The target is the signal recognition particle 19 kDa protein from Methanomicrobiaceae.

Its sequence is: MKKELVIYPCYFDQKLKRSEGRRVPKDLAVQSPDLNLIVSAVKKAGLNPVVEEKSHPAFWLEKKGRVRVKYLGPKEELLKKIAAGIGAK

The starting minibinder is: SRRMRRLLKRNRAEVDALIAELGITAEHKDVNEMVNDWFEAAEEAIANDDEADLRLMNRSFRPLVEHIRKAAQ

The predicted pose of the binder on its target:
């Protein structure tokens, strides 16, 4: 693993515009994403999530935290994998 | 990138000056944590060349400054 990527819940929030922090299409996003959903999806992708209490600066007051993941590929690829894991089943 | 690092250095200088002006100390834990979180997230976005996060973080800088001023009241 040469690279650690940081994943914030806002990336998957269907109520946000992309300019407001959403990083996946709305049909792959969810209402009120939480950290546990991301942790589960990362584990399903065969990766090792590390939970941190640090929040995205744009949403700092919400205190939603973040997940750090060692991943060799591009961040956009990882985000798609996580979104698929959130929506599966 | 060099451009984003120059912006970060300017923002750091502005925040440091504001903290000194307002007398913010280590006892202002929420303010210090918010400032640390902002700059750590910016450094990580630069290191990963994450322009989308950098754009969003740049928009959040003025709200950070407002929060620091309110915390001193």
């Amino acid at each position: 693993m040469k690279k650690e990527l940081v994943i914030y819940p806002c990336y998957f929030d269907q109520k946000l515009k992309r300019s407001e922090g959403r990083r996946v299409p709305k049909d792959l996003a969810v209402q009120s994403p939480d950290l546990n959903l991301i942790v589960s999806a990362v584990k399903k992708a065969g990766l090792n999530p590390v939970v941190e209490e640090k929040s995205h600066p744009a949403f700092w007051l919400e205190k939603k935290g973040r997940v750090r993941v060692k991943y060799l590929g591009p961040k956009e690829e990882l985000l798609k994998k996580i979104a698929a894991g959130i929506g599966a089943k | 990138s060099r451009r984003m690092r120059r912006l970060l250095k300017r923002n750091r200088a502005e925040v440091d000056a504001l903290i000194a002006e307002l007398g913010i100390t280590a006892e202002h834990k929420d303010v210090n944590e918010m400032v640390n979180d902002w700059f750590e997230a910016a450094e990580e976005a630069i290191a990963n060349d994450d322009e989308a996060d950098l754009r969003l973080m740049n928009r959040s800088f003025r709200p950070l400054v407002e929060h620091i001023r309110k915390a001193a009241q």

Nothing here comes from an experiment: both the structures and the effects on binding are computed predictions.

We begin with E33M. Glu33, on the binder's second helix, rests against target Trp60 and forms a salt bridge with target Lys63. Predicted binding is essentially unchanged, so the starting design remains our baseline, the best design so far. Methionine gives up the salt bridge and only grazes the tryptophan, which suggests that the glutamate's contacts contribute little.

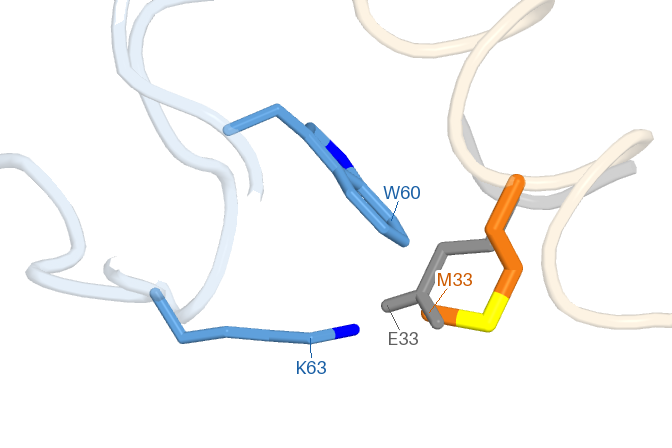
E33M is shown beside target Trp60 and Lys63, with the old side chain in gray, the new one in orange and target residues in blue. Throughout, dashed lines are the polar contacts of just the one model drawn; the discussion ignores those that don't recur across predictions.

Next is E33D/M57F, which shortens that same glutamate and replaces Met57, a third-helix residue lying against target His56 and Pro57. The predicted effect is neutral, and neither edit is kept. Binder Asp33 hardly reaches target Trp60, while Phe57 takes over the methionine's contacts. Nearby, binder Asp53 loses its hydrogen bond to target His56. There seems to be room for a ring at binder position 57, with no evident advantage.

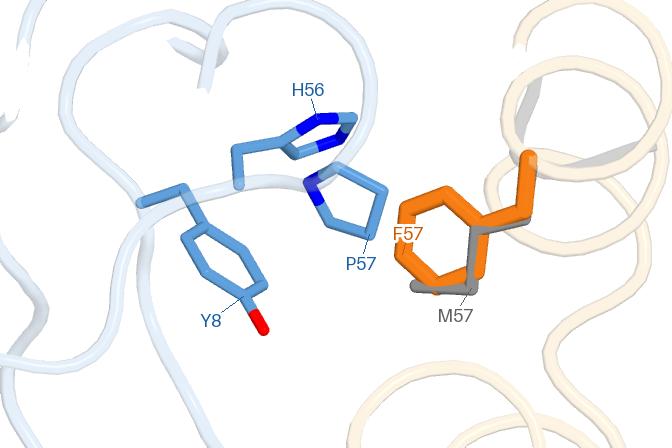
M57F is shown with target Tyr8, His56 and Pro57.

D37H/W38Y changes neighbors on the second helix. Asp37 touches and hydrogen-bonds to target Trp60, and Trp38 leans on target Pro57. By the score, this variant is level with the baseline, which stays. His37 turns to target Lys54, Ser55 and Pro57, bonding to the serine's backbone, and Tyr38 remains on the proline. Elsewhere, binder Glu44 trades target Arg68 for Lys54, and binder Glu33 leaves target Trp60. Gains and losses plausibly cancel.

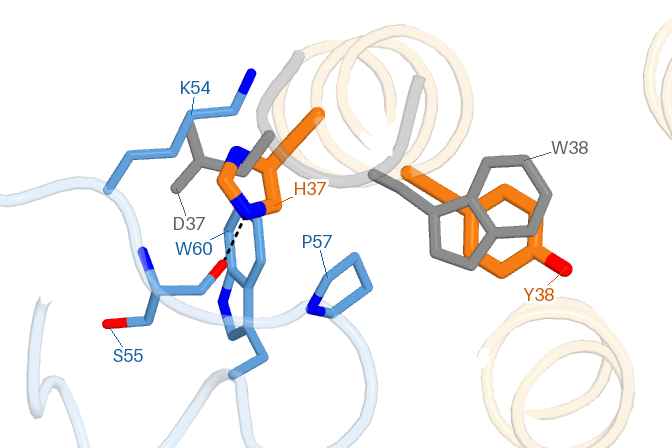
D37H/W38Y is shown with target Lys54, Ser55, Pro57 and Trp60.

Now consider D50Y. Asp50 sits in the loop between the binder's second and third helices, where it forms salt bridges with target Arg23 and Lys75. Predicted binding is far weaker, and the edit is dropped. The binder can no longer be placed reliably, so we have no new contacts to read. A likely cause is that a bulky, neutral ring cannot stand in for a small acid between positive charges.

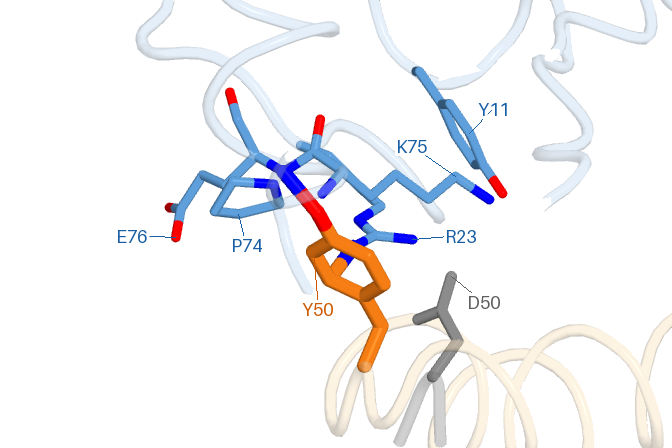
D50Y is shown near target Tyr11, Arg23 and Lys75.

M34F/L56E involves both contacting helices. Binder Met34 lies against target Trp60, while binder Leu56 nestles among target Glu20, His56 and Ala58. The pair is predicted to impair binding severely and is set aside. No trustworthy arrangement of the complex emerges. Putting an acid in place of a hydrophobic side chain beside target Glu20 could cause repulsion, but the phenylalanine may also be responsible.

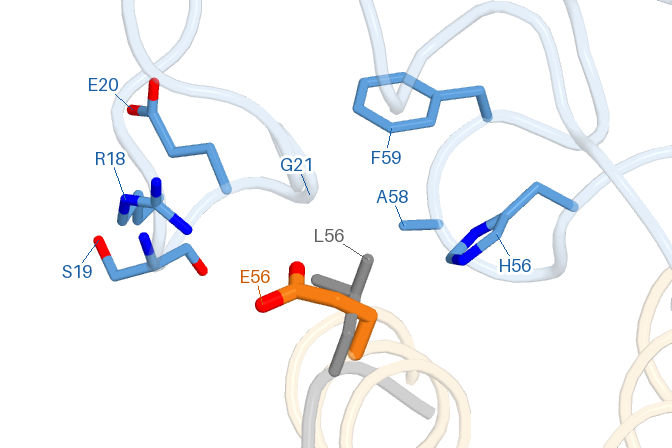
L56E is shown among target residues including Glu20, His56 and Ala58.

With D50F we return to the loop aspartate that pairs with target Arg23 and Lys75. The predicted effect is negative, and the baseline stands. The binding geometry is again uncertain. The setback is smaller than with tyrosine, a difference the contacts cannot explain, but both results fit a preference for a compact acid here.

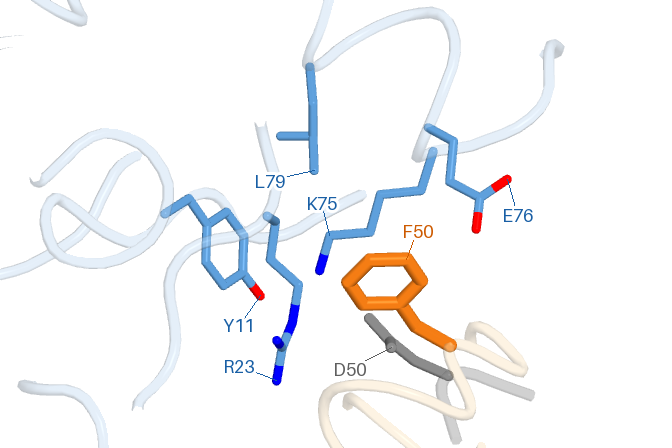
D50F is shown near target Tyr11, Arg23, Lys75 and Glu76.

A52L enlarges an alanine near the start of the third helix, where it touches target Arg23. Predicted binding holds about steady, so the alanine stays. Leucine touches the same arginine and finds no new partner, so the extra bulk appears to be tolerated without being useful.

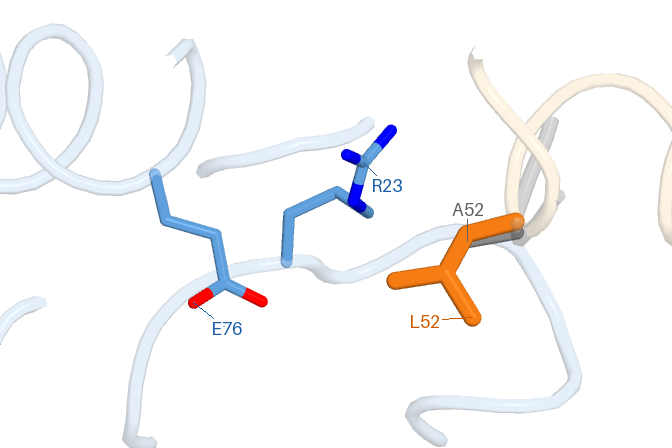
A52L is shown with target Arg23 and Glu76.

A41H enlarges another alanine, this one on the second helix and facing target Pro57. This variant is inferior by the score and is not retained. Its placement on the target is too uncertain to interpret. Alanine probably lets the helix approach the proline closely, leaving little space for a larger, polar ring.

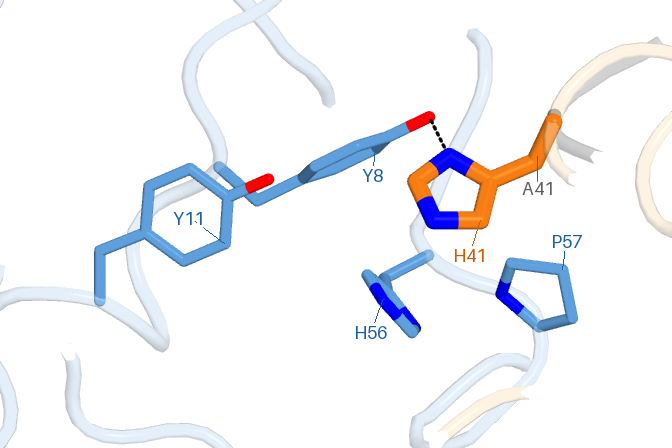
A41H is shown with target Tyr8, Tyr11, His56 and Pro57.

Now take N48E/M57L. Asn48, at the end of the second helix, hydrogen-bonds to the backbone of target Glu4, and Met57 rests on target His56 and Pro57. Together the edits are predicted to improve binding, and this variant becomes the baseline. Glu48 lies against target Leu5 and Lys75, accepts a hydrogen bond from the backbone of target Val6, and forms a salt bridge with that lysine. Leu57 preserves the methionine's contacts, while binder Asp53 loses its salt bridges to target Arg23 and Lys75. Glutamate's reach and charge offer an attractive explanation, but neither edit is tested alone, so the credit belongs to the pair.

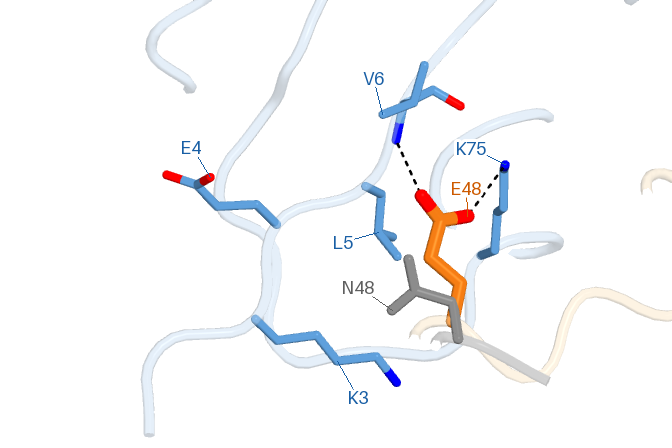
N48E is shown with target Lys3, Glu4, Leu5, Val6 and Lys75.

On this baseline comes D30M. Asp30, early in the second helix, only brushes target Trp60. There is no appreciable predicted effect, and the edit is left behind. Methionine does settle against the tryptophan, but added contact at this edge of the interface apparently counts for little.

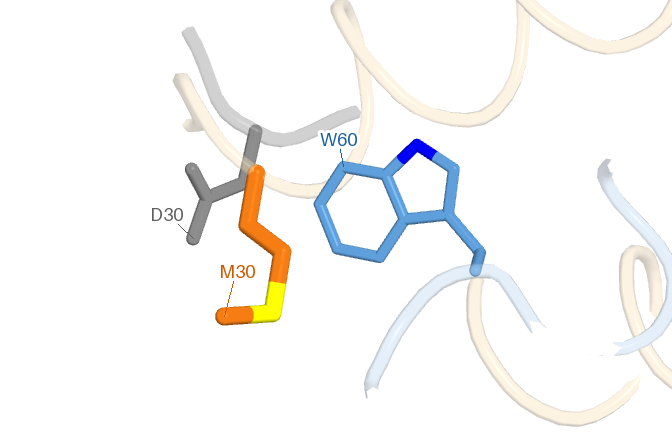
D30M is shown beside target Trp60.

D50E/L56M preserves the chemical class at both positions. Binder Asp50 pairs with target Arg23 and Lys75 and now also presses against the lysine, while binder Leu56 contacts target Glu20, His56 and Ala58. The predicted effect is strongly negative, so both edits are discarded. The complex has no dependable geometry. A longer acid might misplace its charge, or flexible methionine might fit less well than branched leucine; we cannot separate the two.

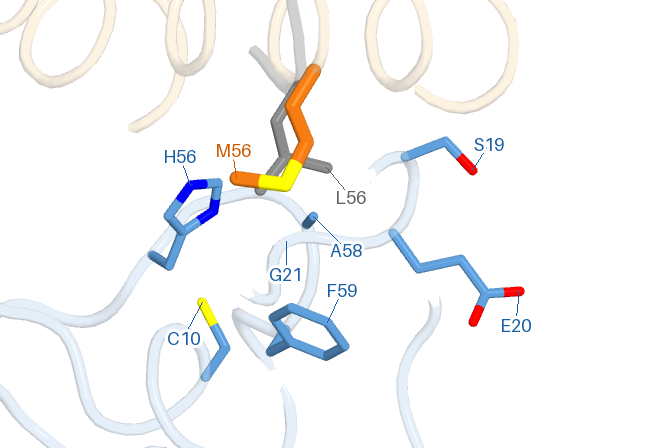
L56M is shown near target Glu20, His56, Ala58 and Phe59.

D50R/D53Q replaces that loop aspartate along with Asp53, which extends from the third helix to touch target Tyr11 and hydrogen-bond to target Tyr11 and His56. This variant is far inferior by the score, and we keep the baseline. No reliable binding mode is found. The edits remove acids and bring a positive charge toward target Arg23 and Lys75, so electrostatic repulsion is a reasonable guess.

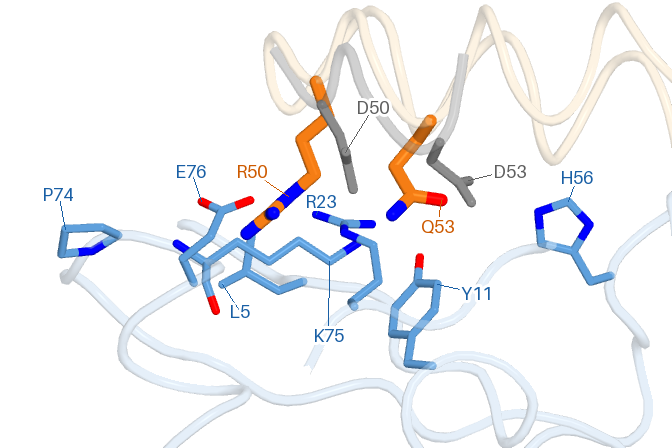
D50R/D53Q is laid onto the earlier design's pose, near target Tyr11, Arg23, His56 and Lys75.

Next we have E44D/L57P. Glu44, on the second helix, forms salt bridges with target Arg66 and Arg68, and Leu57 sits against target His56 and Pro57. Predicted binding becomes much weaker, and neither edit goes forward. The binder's position is unresolved. Proline lacks the backbone hydrogen that a helix needs and could distort the third helix, though the shorter acid might also fall short of the arginines.

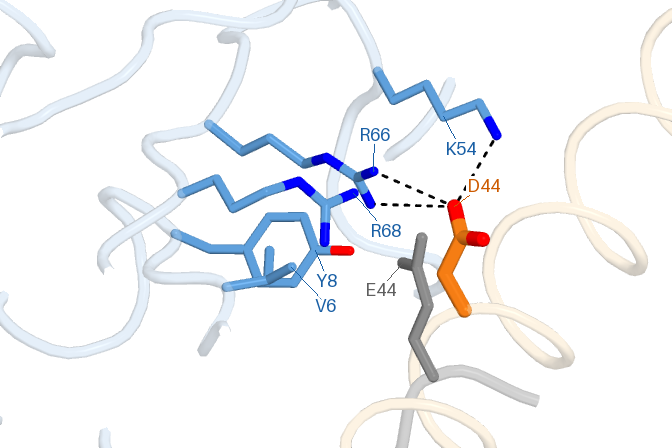
E44D is shown with target Val6, Tyr8, Lys54, Arg66 and Arg68.

E44Q takes the same glutamate, paired with target Arg66 and Arg68, and removes its charge while keeping its length. The predicted effect is positive, and E44Q joins N48E/M57L in the baseline. Gln44 hydrogen-bonds to target Arg68 and to the backbone of target Glu4, and lies against target Val6. Binder Glu48 adds a backbone hydrogen bond with target Lys3, while binder Glu40 loses its salt bridge to target Lys54. An amide can donate hydrogen bonds as well as accept them, which probably suits the exposed backbone of this target strand better than a carboxylate does.

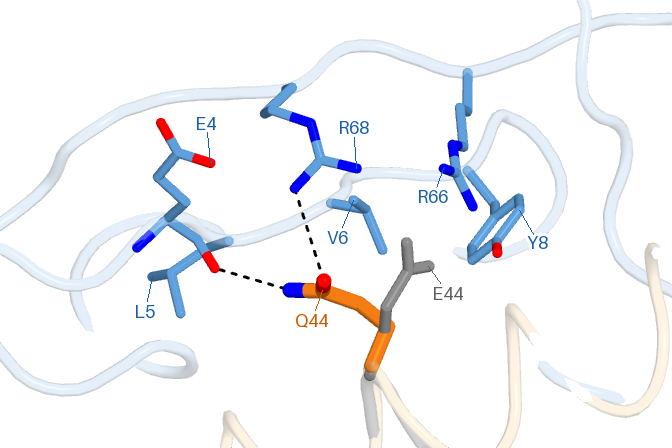
E44Q is shown near target Glu4, Val6, Arg66 and Arg68.

D53M exchanges the binder aspartate that hydrogen-bonds to target Tyr11 and His56. The edit is predicted to impair binding greatly and is not adopted. The modelled complex is too uncertain to yield contacts. Methionine is longer, uncharged and a poor hydrogen-bonding partner, so it is probably ill suited to this polar site.

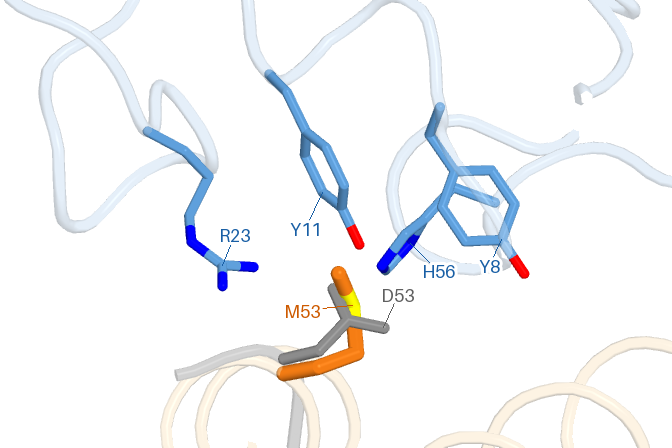
D53M is laid onto the earlier design's pose, with target Tyr8, Tyr11, Arg23 and His56.

Turn now to E40R/R59Y. In the current baseline, Glu40 on the second helix forms salt bridges with target Arg66 and Arg68, and Arg59 on the third bonds to the backbone of target Ser19. By the score the variant is markedly inferior, so the baseline holds. Arg40 brings its positive charge close to target Lys54, and Tyr59 scarcely meets the serine. Binder Glu33 and Asp37 both let go of target Trp60, although binder Leu56 gains contact with target Gly21. Repulsion and the lost backbone bond may each contribute.

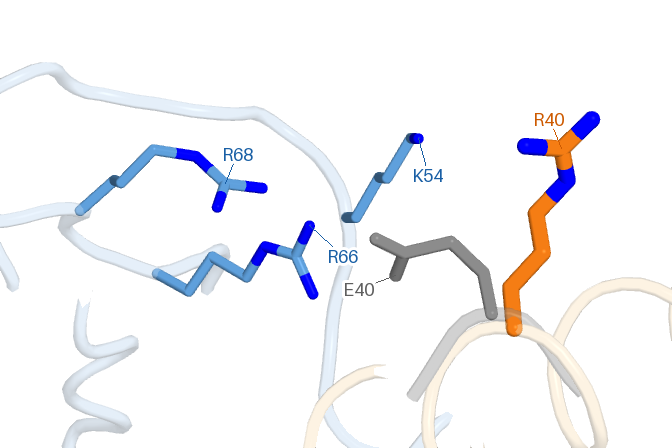
E40R is shown with target Lys54, Arg66 and Arg68.

M34I/E48W alters Met34, which rests on target Trp60, and Glu48, which engages target Lys3, Leu5, Val6 and Lys75. Here predicted binding is far weaker, and the pair is dropped. Trp48 spreads across target residues Lys2 through Leu5 and bonds to the backbone of target Glu4, but the glutamate's salt bridge and hydrogen bonds are gone. Ile34 still touches target Trp60 and binder His67 joins it, while binder Glu33 and Asp37 lose their hold there. Broad contact may be a poor substitute for well-placed polar bonds, though the isoleucine could share the blame.

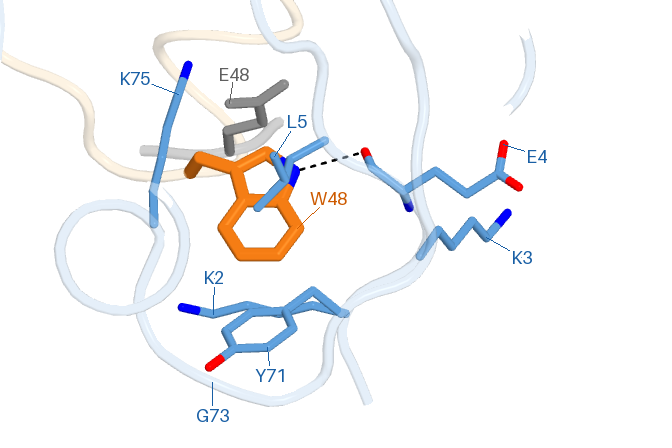
E48W is shown near target Lys2, Lys3, Glu4, Leu5 and Lys75.

D53E/L56K changes successive turns of the third helix. Asp53 bonds to target Tyr11 and His56, and Leu56 fits against target Glu20, His56 and Ala58. The predicted effect is large and negative, and neither edit is kept. Glu53 retains the hydrogen bonds and even adds a salt bridge to target Arg23. Lys56, however, leaves the leucine's partners for target Gly21, and binder Leu57 loses touch with target His56. Poorer packing around that histidine is a plausible cause, and either edit could produce it.

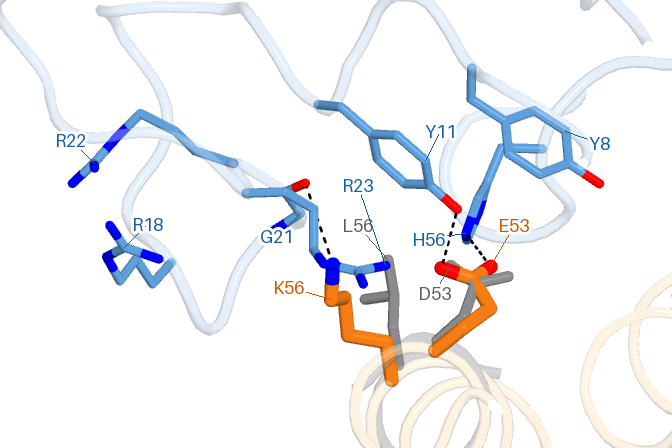
D53E/L56K is shown near target Tyr11, Gly21, Arg23 and His56.

D53Q, on its own, puts an amide in place of the aspartate bonded to target Tyr11 and His56. It is predicted to impair binding, so the aspartate stays. Gln53 makes the same hydrogen bonds, and binder Glu33 and Glu40 regain salt bridges to target Lys63 and Lys54. Yet binder Ala52, Leu56 and Leu57 lose contact with target Arg23, Ala58 and His56, respectively. The longer side chain may hold the helix away from the surface, and the missing charge may matter too. Every replacement tried here is longer than aspartate, which fits a need for a short residue.

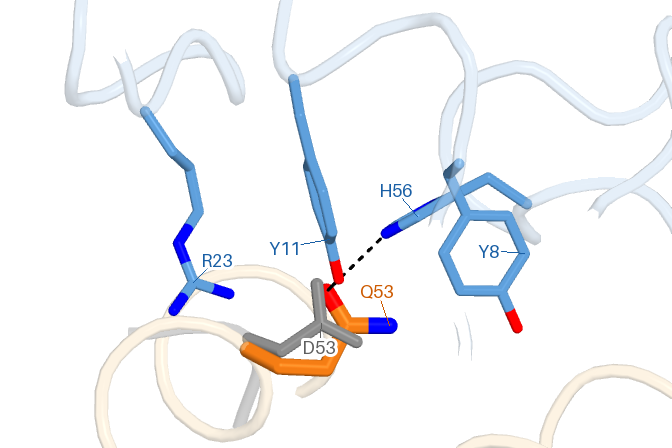
D53Q is shown with target Tyr8, Tyr11, Arg23 and His56.

The best design overall therefore carries E44Q/N48E/M57L. Its predicted binding is far stronger than that of the starting design, and its interface is modelled with confidence.

Its sequence is: SRRMRRLLKRNRAEVDALIAELGITAEHKDVNEMVNDWFEAAEQAIAEDDEADLRLLNRSFRPLVEHIRKAAQ

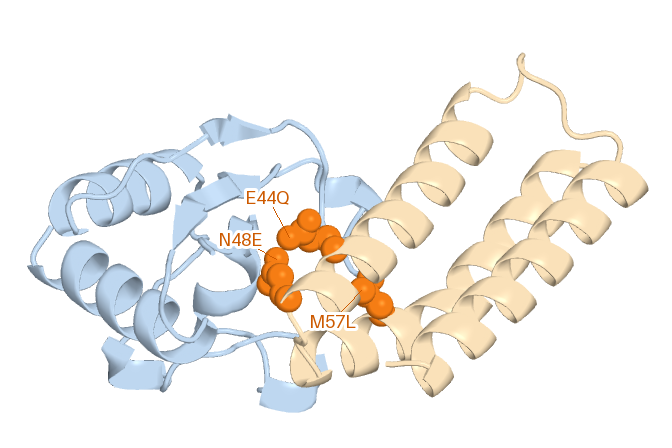
The final complex is shown with the target in pale blue, the binder in pale orange and the side chains changed by E44Q/N48E/M57L as orange spheres.

So what does this target want from a binder? Along the target strand from Lys3 to Val6, the predictions favor side chains that hydrogen-bond to the backbone: glutamine at binder position 44, and glutamate at 48, which also reaches target Lys75. Only the glutamine's benefit is isolated, since the glutamate arrives together with Leu57. They also favor short acids at binder positions 50 and 53, the first facing target Arg23 and Lys75, the second target Tyr11 and His56.

Around target His56, Pro57 and Ala58, the favored binder surface is close-fitting and hydrophobic, with alanine at 41, leucines at 56 and 57, and an aromatic ring at 38. Binder Met34, Glu40 and Arg59 look worth keeping, although the evidence for them, as for Leu56, comes from paired edits. Binder positions 30, 33 and 52 accept the changes tried without predicted gain.

The predictions argue against rings at binder positions 41 and 50 and longer side chains at 53. Less directly, they discourage positive charge at 40 or 50, either charge at 56, tryptophan at 48 and proline within the third helix. Throughout, they favor side chains whose length and chemistry match their partners over those that simply add contact.